An arginine on a loop of UreE, a urease accessory protein from Bacteroidota, offers a binder several things at once: a charged tip to pair with, a long stem to lie against and a backbone to hydrogen bond with. Around it, a 76-residue minibinder meets a site made of loops, strands and a helix.

The target sequence: MLVKEKIGNLSTIDTGNKTIDWLNLEWYETGKRIMHKRSQSGVEVIMKFLNENQNLTQGDVLYQDSESVIAINIQPCEVLIIRPQNMYQMACICYEIGNKHLPLFYEDEEVLVAYDAPLFRLIASSGYQVEKGERKLISPLKTTVAAHGHSGNGETLFSKIMRLTNPQE

The starting binder: DDEVTNDELEDFYMMVDHFEARGVAPALIREYRSLKRRFADNGGEEEKRLFKQMRKVVTKLIAAHLAQLAASGASQ

In silico complex, binder last:
């Protein structure tokens, strides 16, 4: 099955009595344009978001017919669960994680980041209330398009060519 | 290498738009966009084949861009 765009979300679409056929994604796959996946019922789903990036989230619907719906299920993963005790702690921890260029999520008074043992030790030693747990990373903290920070590694050959042939403004 | 990569695809988007804006090799731009439309509608081995062809056209576009820059500098 070929999918070029999402239809909507389970929170806004009336699916009636239809069977939900879940398509499992990792949280870090939701921004990809090309994905080859198989739904829980065994349907091969080829996603090609070539005109517009869809930025998938929990419950996004890819396909619907009279009997079933194919919808996105973000997989739980190991996370650090940080519970800031005041606004100052919230500001500090968001700044610290942002400086590391790590994706940061916020839900239910909790700051979430993918588990990393060195990071866990650092945050715990700094006096924050933090624990290891399992969550779905689905509510990223919003940033501006012009935000600073970038990975210095992983640049492709084509990206390097673009920089060398296009004067920076 | 016949694997489709999301990172390369993002690079193609940026480079082709950049080259088109600068008037680089309009015929190659049209060829790329034709391949991309076919790539959008195909899976399996045909998808891999079309992506390889897209990569080849982008490589030609890079060469054409460099040649255009050299000609511009020479013509003063």
């Amino acid at each position: 099955m070929l999918v070029k765009e999402k239809i909507g979300n389970l929170s806004t679409i009336d699916t009636g009595n239809k069977t939900i056929d879940w398509l499992n994604l990792e949280w870090y796959e939701t921004g990809k344009r090309i994905m080859h996946k198989r739904s829980q019922s065994g349907v091969e789903v080829i996603m090609k978001f070539l005109n517009e990036n869809q930025n998938l989230t929990q419950g996004d619907v890819l396909y619907q017919d009279s009997e079933s719906v194919i919808a996105i299920n973000i997989q739980p993963c190991e996370v650090l669960i940080i519970r800031p005790q005041n606004m100052y702690q919230m500001a500090c921890i968001c700044y610290e994680i942002g400086n590391k260029h790590l994706p940061l999520f916020y839900e239910d008074e909790e700051v979430l980041v993918a588990y990393d043992a060195p990071l866990f030790r650092l945050i715990a030693s700094s006096g924050y209330q933090v624990e290891k747990g399992e969550r779905k990373l689905i509510s990223p903290l919003k940033t501006t398009v012009a935000a600073h920070g970038h990975s210095g590694n992983g640049e492709t050959l084509f990206s390097k060519i673009m920089r060398l042939t296009n004067p920076q403004e | 290498d016949d694997e489709v990569t999301n990172d390369e695809l993002e690079d193609f988007y940026m480079m082709v738009d950049h080259f088109e804006a600068r008037g680089v090799a309009p015929a190659l731009i049209r060829e790329y966009r034709s391949l991309k439309r076919r790539f959008a509608d195909n899976g399996g081995e045909e998808e891999k084949r079309l992506f390889k062809q897209m990569r080849k056209v982008v490589t030609k576009l890079i060469a054409a861009h460099l040649a255009q820059l050299a000609a511009s500098g020479a013509s003063q």

That arginine is the target's Arg33, and the binder's first helix lies against it and neighboring Ile34. The second and third helices reach the target's Lys48, while another part of the binder rests on the target helix carrying Phe158, Ile161 and Met162. Each trial makes one swap in the best design so far. All structures and outcomes here are computed predictions, and real binding may differ.

Trial 1 is A40G, near the end of the binder's second helix, where alanine only grazes the target's Leu2, Lys4, Lys48 and Leu50. Its predicted effect is to improve binding over the starting design, and the swap is kept. Glycine makes the same faint contacts, so they don't explain the gain. Losing the methyl group may let the backbone settle more comfortably against the target.

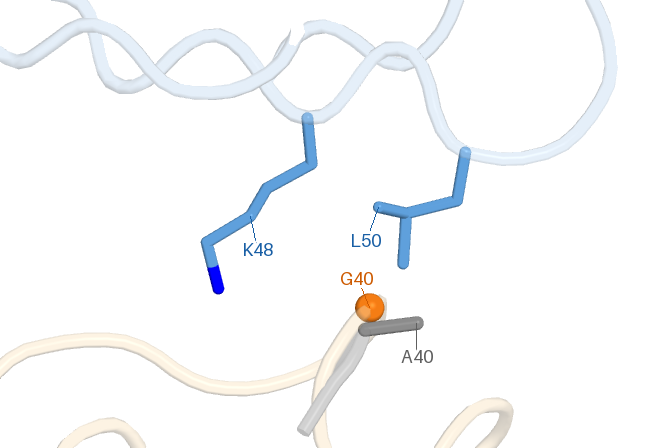
A40G beside the target's Lys48 and Leu50, with the old side chain in gray, the new one in orange and target residues in blue. Throughout, dashed lines are the polar contacts of just the one model drawn; the text goes by what most predictions agree on, which may be fewer bonds.

Trial 2, E47D, shortens a third-helix glutamate that hydrogen bonds to the target's His36 and lies against Lys48, forming a salt bridge with it. Set against the best design so far, the variant is modelled as a roughly equivalent binder, so Glu47 stays. Aspartate retains only the salt bridge, while the binder's Lys36 gains contact with the target's Leu50. The charge pair may be what matters most here.

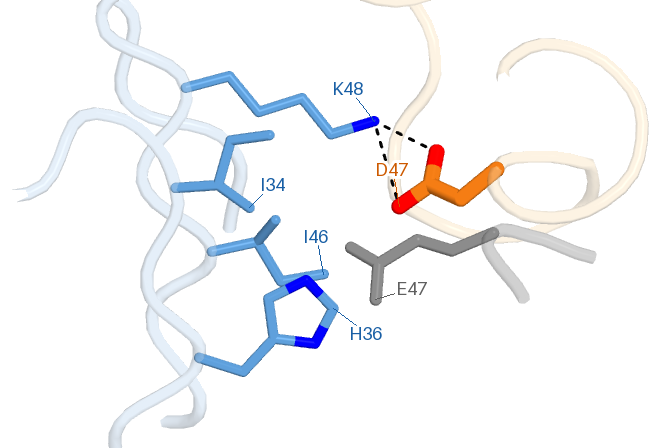
E47D with the target's Ile34, His36, Ile46 and Lys48.

Trial 3 makes N6V at the start of the first helix. The asparagine nestles against the target's Lys32 and Ile34 and hydrogen bonds to the backbone of Arg33 and Ile34. The variant is predicted to associate far less readily, and is dropped. It has no reliable bound arrangement to inspect, but valine's side chain cannot form hydrogen bonds, which is a likely cause.

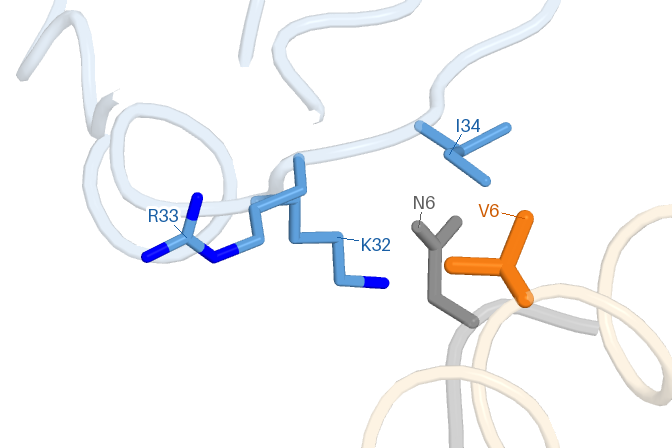
N6V with the target's Lys32, Arg33 and Ile34.

In trial 4, L69A trims a third-helix leucine that rests on the target's Thr165. Introduced into the best design so far, it produces no net change in computed binding, and Leu69 remains. Alanine still reaches Thr165, suggesting that leucine's extra bulk adds little.

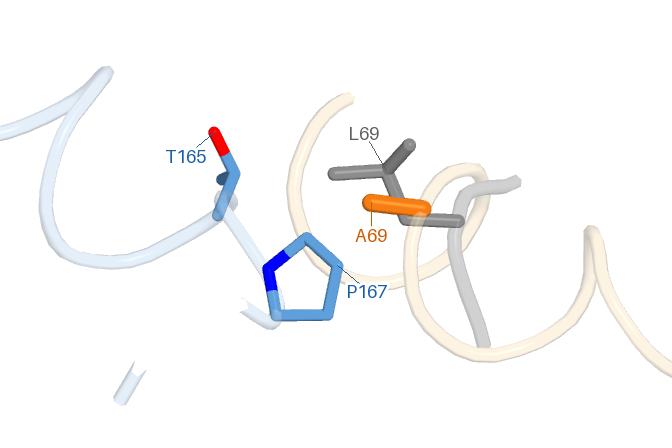
L69A near the target's Thr165 and Pro167.

Trial 5 is Y13M. This first-helix tyrosine lies against the target's Arg33 and Leu50 and hydrogen bonds to the Leu50 backbone. The variant is expected to show stronger binding, and it becomes the best design so far. Methionine keeps only the Arg33 contact, while the binder's Lys36 now meets Leu50. A flexible side chain may fit this spot better than a rigid ring, though the contacts alone don't account for the gain.

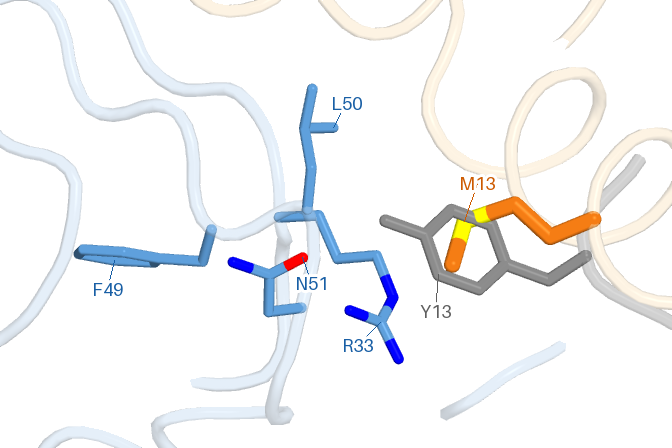
Y13M among the target's Arg33, Phe49, Leu50 and Asn51.

Trial 6, E47Q, removes the charge from the binder glutamate that engages the target's His36 and Lys48. Applied to this binder, it yields a much looser predicted complex and is set aside. Glutamine hydrogen bonds to Lys48, but the salt bridge, the packing and the His36 bond are gone. Since aspartate is tolerated without those last two, the missing negative charge is the likeliest explanation.

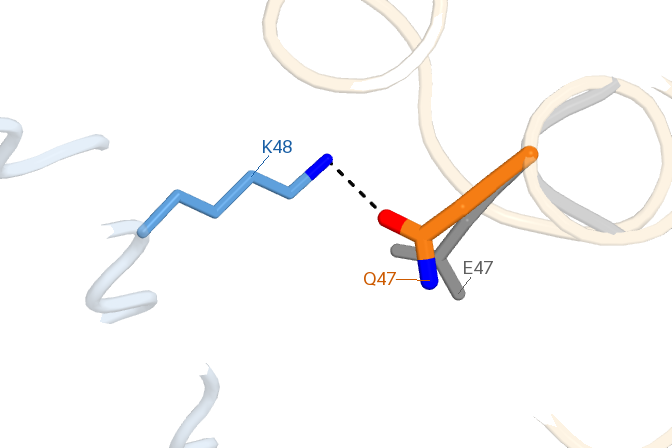
E47Q beside the target's Lys48, with the old binder overlaid on the new pose.

Trial 7, G40N, puts an amide where the binder's glycine skims the target's Leu2, Lys4, Lys48 and Leu50. What this does to modelled binding is reduce it sharply, so glycine stays. Asparagine presses on Leu50, and the binder's Leu9 loses contact with the target's Arg33. A side chain here may nudge the binder out of position elsewhere.

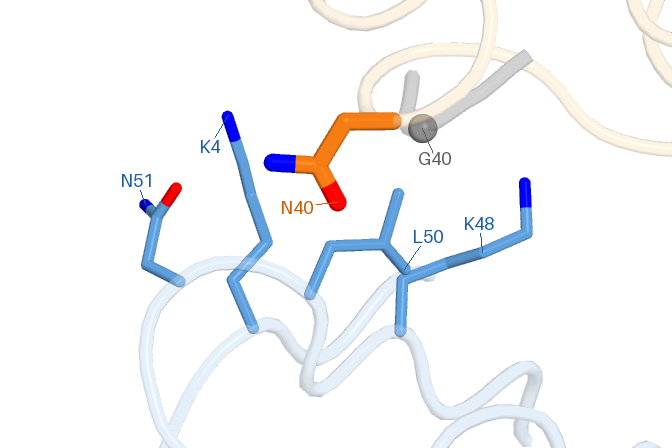
G40N with the target's Lys4, Lys48, Leu50 and Asn51.

Trial 8 is M14L, at a first-helix methionine with no consistent target contact. Compared with the best design so far, the variant is an equivalent binder in the prediction and is not kept. Leucine finds no lasting partner either, as might be expected for a similar hydrophobic residue at the margin of the interface.

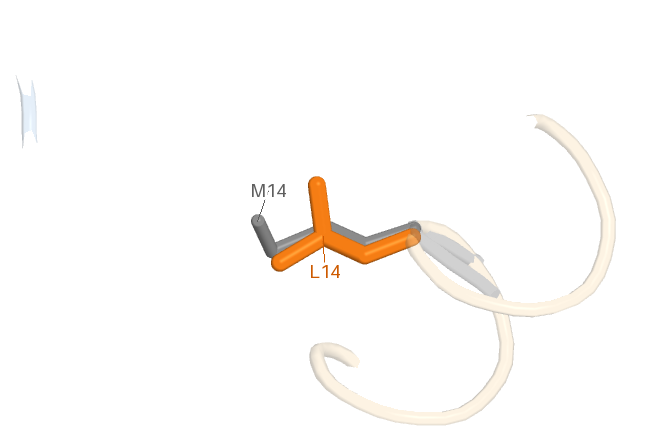
M14L, with the old binder overlaid on the new pose and no target residue near enough to draw.

Trial 9, N6T, puts threonine in place of the binder asparagine that bonds to the backbone of the target's Arg33 and Ile34. The modelled variant associates much less readily, and Asn6 stays. Threonine touches Lys32 and Arg33 and keeps the Arg33 backbone bond, but loses its hold on Ile34. Being polar is apparently not enough: a short, branched side chain probably cannot span the backbone as the amide does.

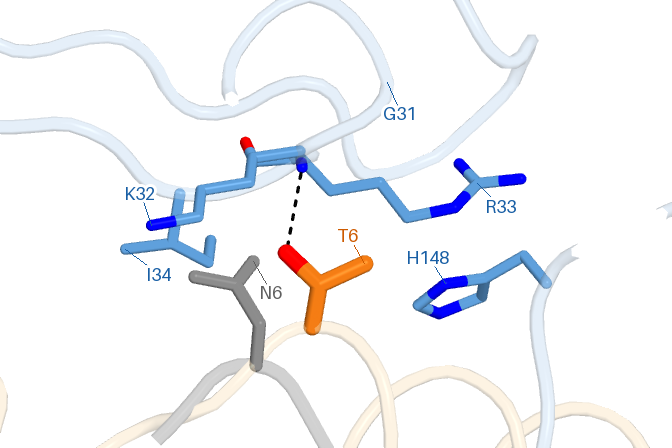
N6T with the target's Gly31, Lys32, Arg33, Ile34 and His148.

In trial 10, H18F replaces a first-helix histidine that currently leans on the target's Phe158. The swap produces essentially no change in predicted binding, so His18 remains. Phenylalanine leans on the target's Met162 instead, plausibly trading one hydrophobic contact for another of similar worth.

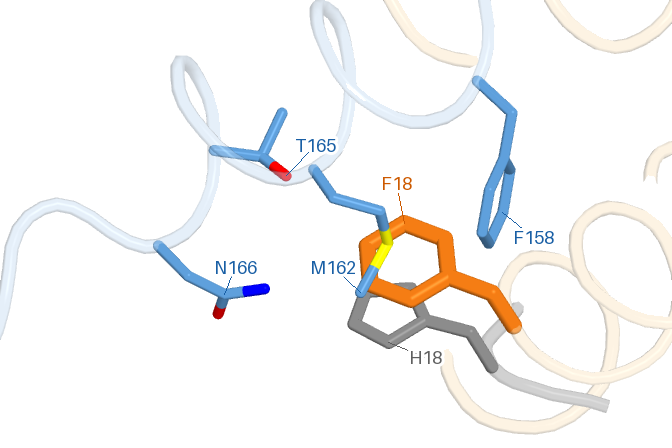
H18F near the target's Phe158, Met162, Thr165 and Asn166.

Trial 11, G40A, restores the binder's original alanine where glycine lightly brushes the target's Leu2, Lys4, Lys48 and Leu50. Weaker binding is expected than for the best design so far, and glycine is retained. Again the contacts are unchanged and offer no explanation. The result mirrors trial 1, so the preference for glycine holds with the binder's Met13 in place.

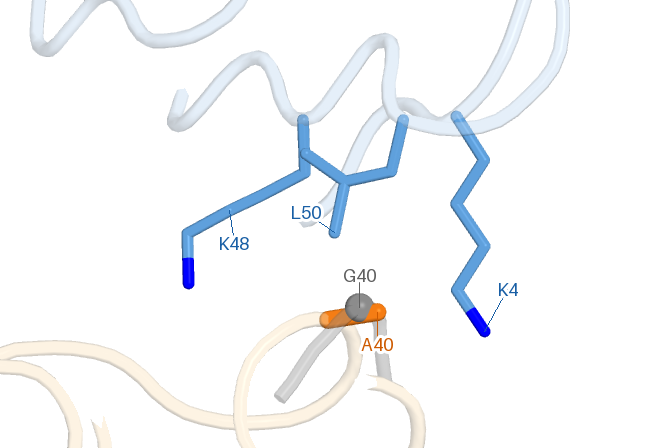
G40A beside the target's Lys4, Lys48 and Leu50.

Trial 12 is N6D, which keeps the shape of the binder asparagine lying against the target's Lys32 and Ile34 but makes it an acid. It yields a looser binder in the model and is not adopted. Aspartate still shows hydrogen bonds to the Arg33 and Ile34 backbone, while its packing shifts from Ile34 to Arg33. Similar shape may explain why the loss is milder than with valine or threonine. However, a carboxylate normally only accepts hydrogen bonds, whereas an amide also donates them, which probably suits a backbone better.

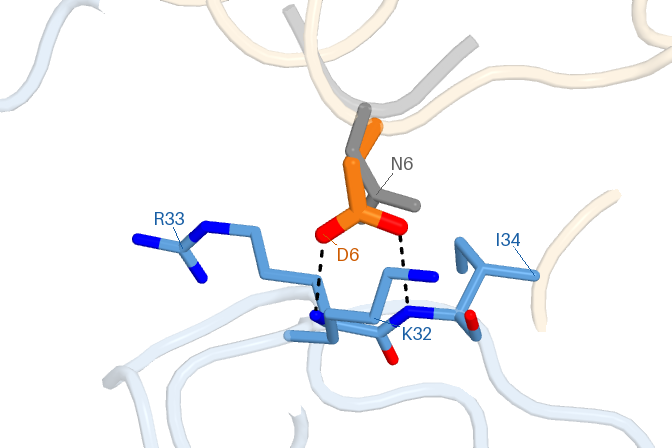
N6D with the target's Lys32, Arg33 and Ile34.

Trial 13, G40K, brings a long, positive side chain to the binder glycine that sits just within reach of the target's Lys4, Lys48 and Leu50. Its computed effect is to reduce binding greatly, and it is dropped. The new lysine lies against Lys4 and Leu50. Crowding is a likely cost, perhaps compounded by repulsion from the target's lysines.

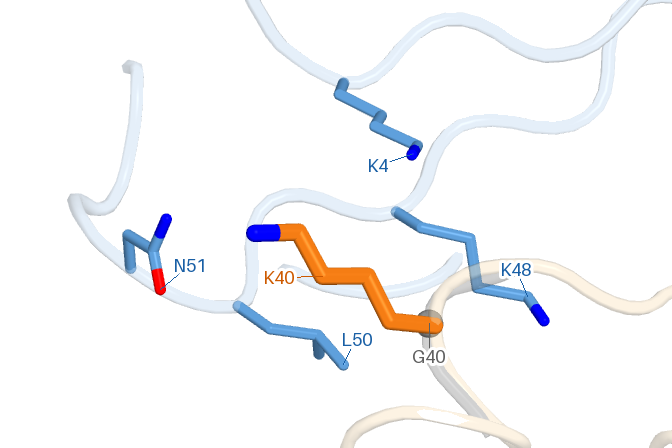
G40K among the target's Lys4, Lys48, Leu50 and Asn51.

Trial 14, E10D, shortens the first-helix glutamate that forms a salt bridge with the target's Arg33. Next to the best design so far, the variant is predicted to be a comparable binder, so Glu10 stays. Aspartate preserves the bridge, and the binder's Asp11 picks up contact with the target's Phe158. Arginine's flexible side chain can presumably meet an acid of either length.

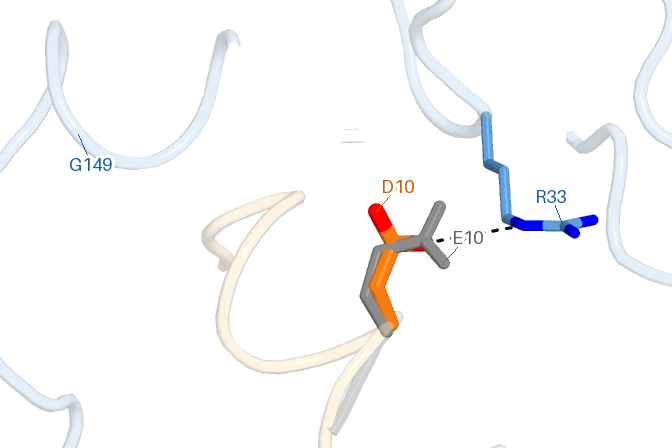
E10D with the target's Arg33 and Gly149.

Trial 15 is G40Q, replacing the binder glycine and its glancing contacts around the target's Lys48 and Leu50. The variant is expected to associate less readily, and Gly40 remains. Glutamine rests on the target's Lys4 and Leu50 and hydrogen bonds to the Lys48 backbone. That bond may offset part of the cost of fitting a side chain here, which could be why glutamine fares less badly than the smaller asparagine.

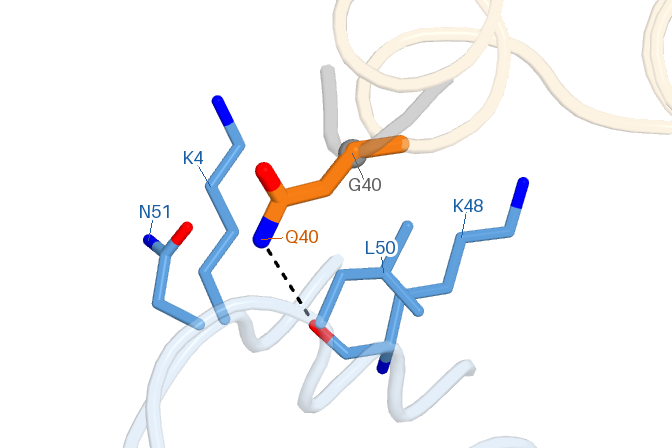
G40Q with the target's Lys4, Lys48, Leu50 and Asn51.

In trial 16, M15L changes a first-helix methionine that touches the target's Ile161. In the best design so far, it produces neither a clear gain nor a clear loss in modelled binding, and is not carried forward. Leucine touches both Ile161 and the target's Leu164, so this greasy helix face seems to accept either hydrophobic shape.

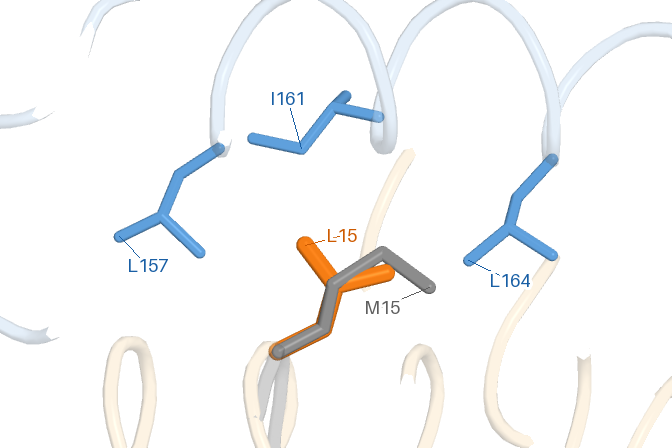
M15L near the target's Leu157, Ile161 and Leu164, with the old binder overlaid on the new pose.

Trial 17, N6Y, sets an aromatic ring where the binder's asparagine bonds to the backbone of the target's Arg33 and Ile34. The variant is predicted to show far weaker binding and is discarded. No dependable placement on the target emerges, leaving its contacts unknown. Tyrosine is probably too large to put its hydroxyl where the amide sits.

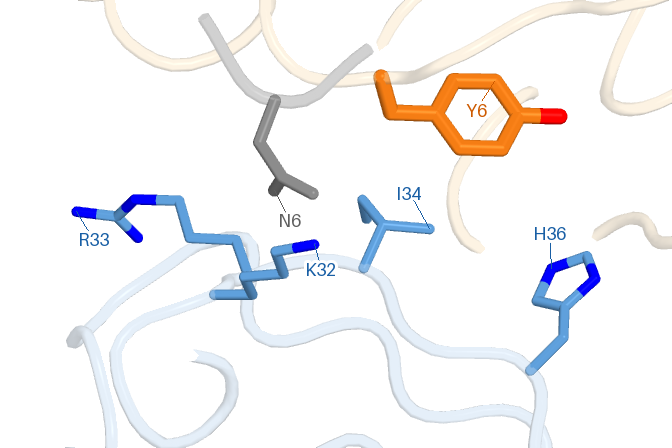
N6Y with the target's Lys32, Arg33, Ile34 and His36.

Trial 18, L9Y, sets the same ring a turn further along the helix, where leucine lies against the target's Arg33 and Ile34. The swap yields a tighter predicted binder and is kept. Tyrosine preserves those contacts, extends to the target's Leu50 and hydrogen bonds to its backbone. The binder's Lys36 also gains a hydrogen bond to the target's Asn51, and the binder's Phe39 settles against the target's Lys48. The ring likely helps by spanning two target loops, restoring the kind of backbone bond that left with the binder's Tyr13.

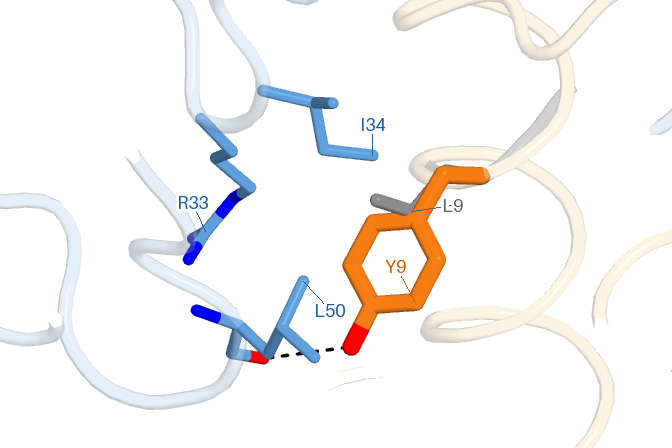
L9Y with the target's Arg33, Ile34 and Leu50.

The best design overall carries A40G, Y13M and L9Y. It is predicted to bind far better than the start, and its interface is modelled with confidence.

Its sequence: DDEVTNDEYEDFMMMVDHFEARGVAPALIREYRSLKRRFGDNGGEEEKRLFKQMRKVVTKLIAAHLAQLAASGASQ

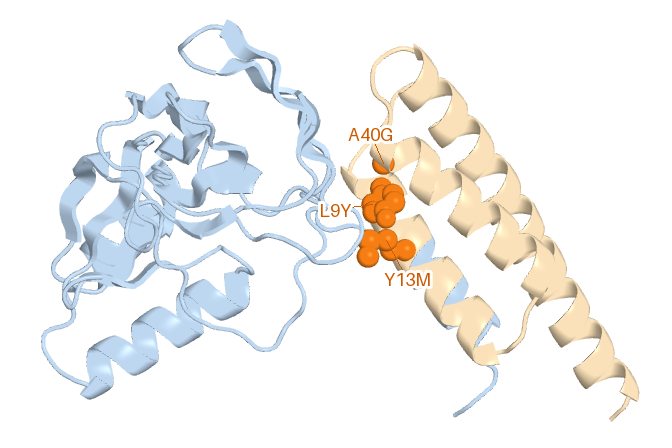
The whole final complex, with the target in pale blue, the binder in pale orange and the side chains changed by L9Y, Y13M and A40G as orange spheres.

So what does this target want? The predictions favor a binder that hydrogen bonds to its exposed backbone. At binder position 6, that means asparagine against the target's Arg33 and Ile34: aspartate falls short, and valine, threonine and tyrosine fall far short. At position 9, they favor a tyrosine that reaches across to the target's Leu50, with methionine at position 13 lying along Arg33.

Around the target's Lys48, they favor glycine at binder position 40, where every side chain tried does worse even when it adds contacts. Position 47 calls for a negative charge, with either acid serving and neutral glutamine best avoided. Either acid also serves at position 10, opposite the target's Arg33. Binder positions 14, 15, 18 and 69, which face the target's helix, look more forgiving, since the hydrophobic swaps tried there leave predicted binding about where it is.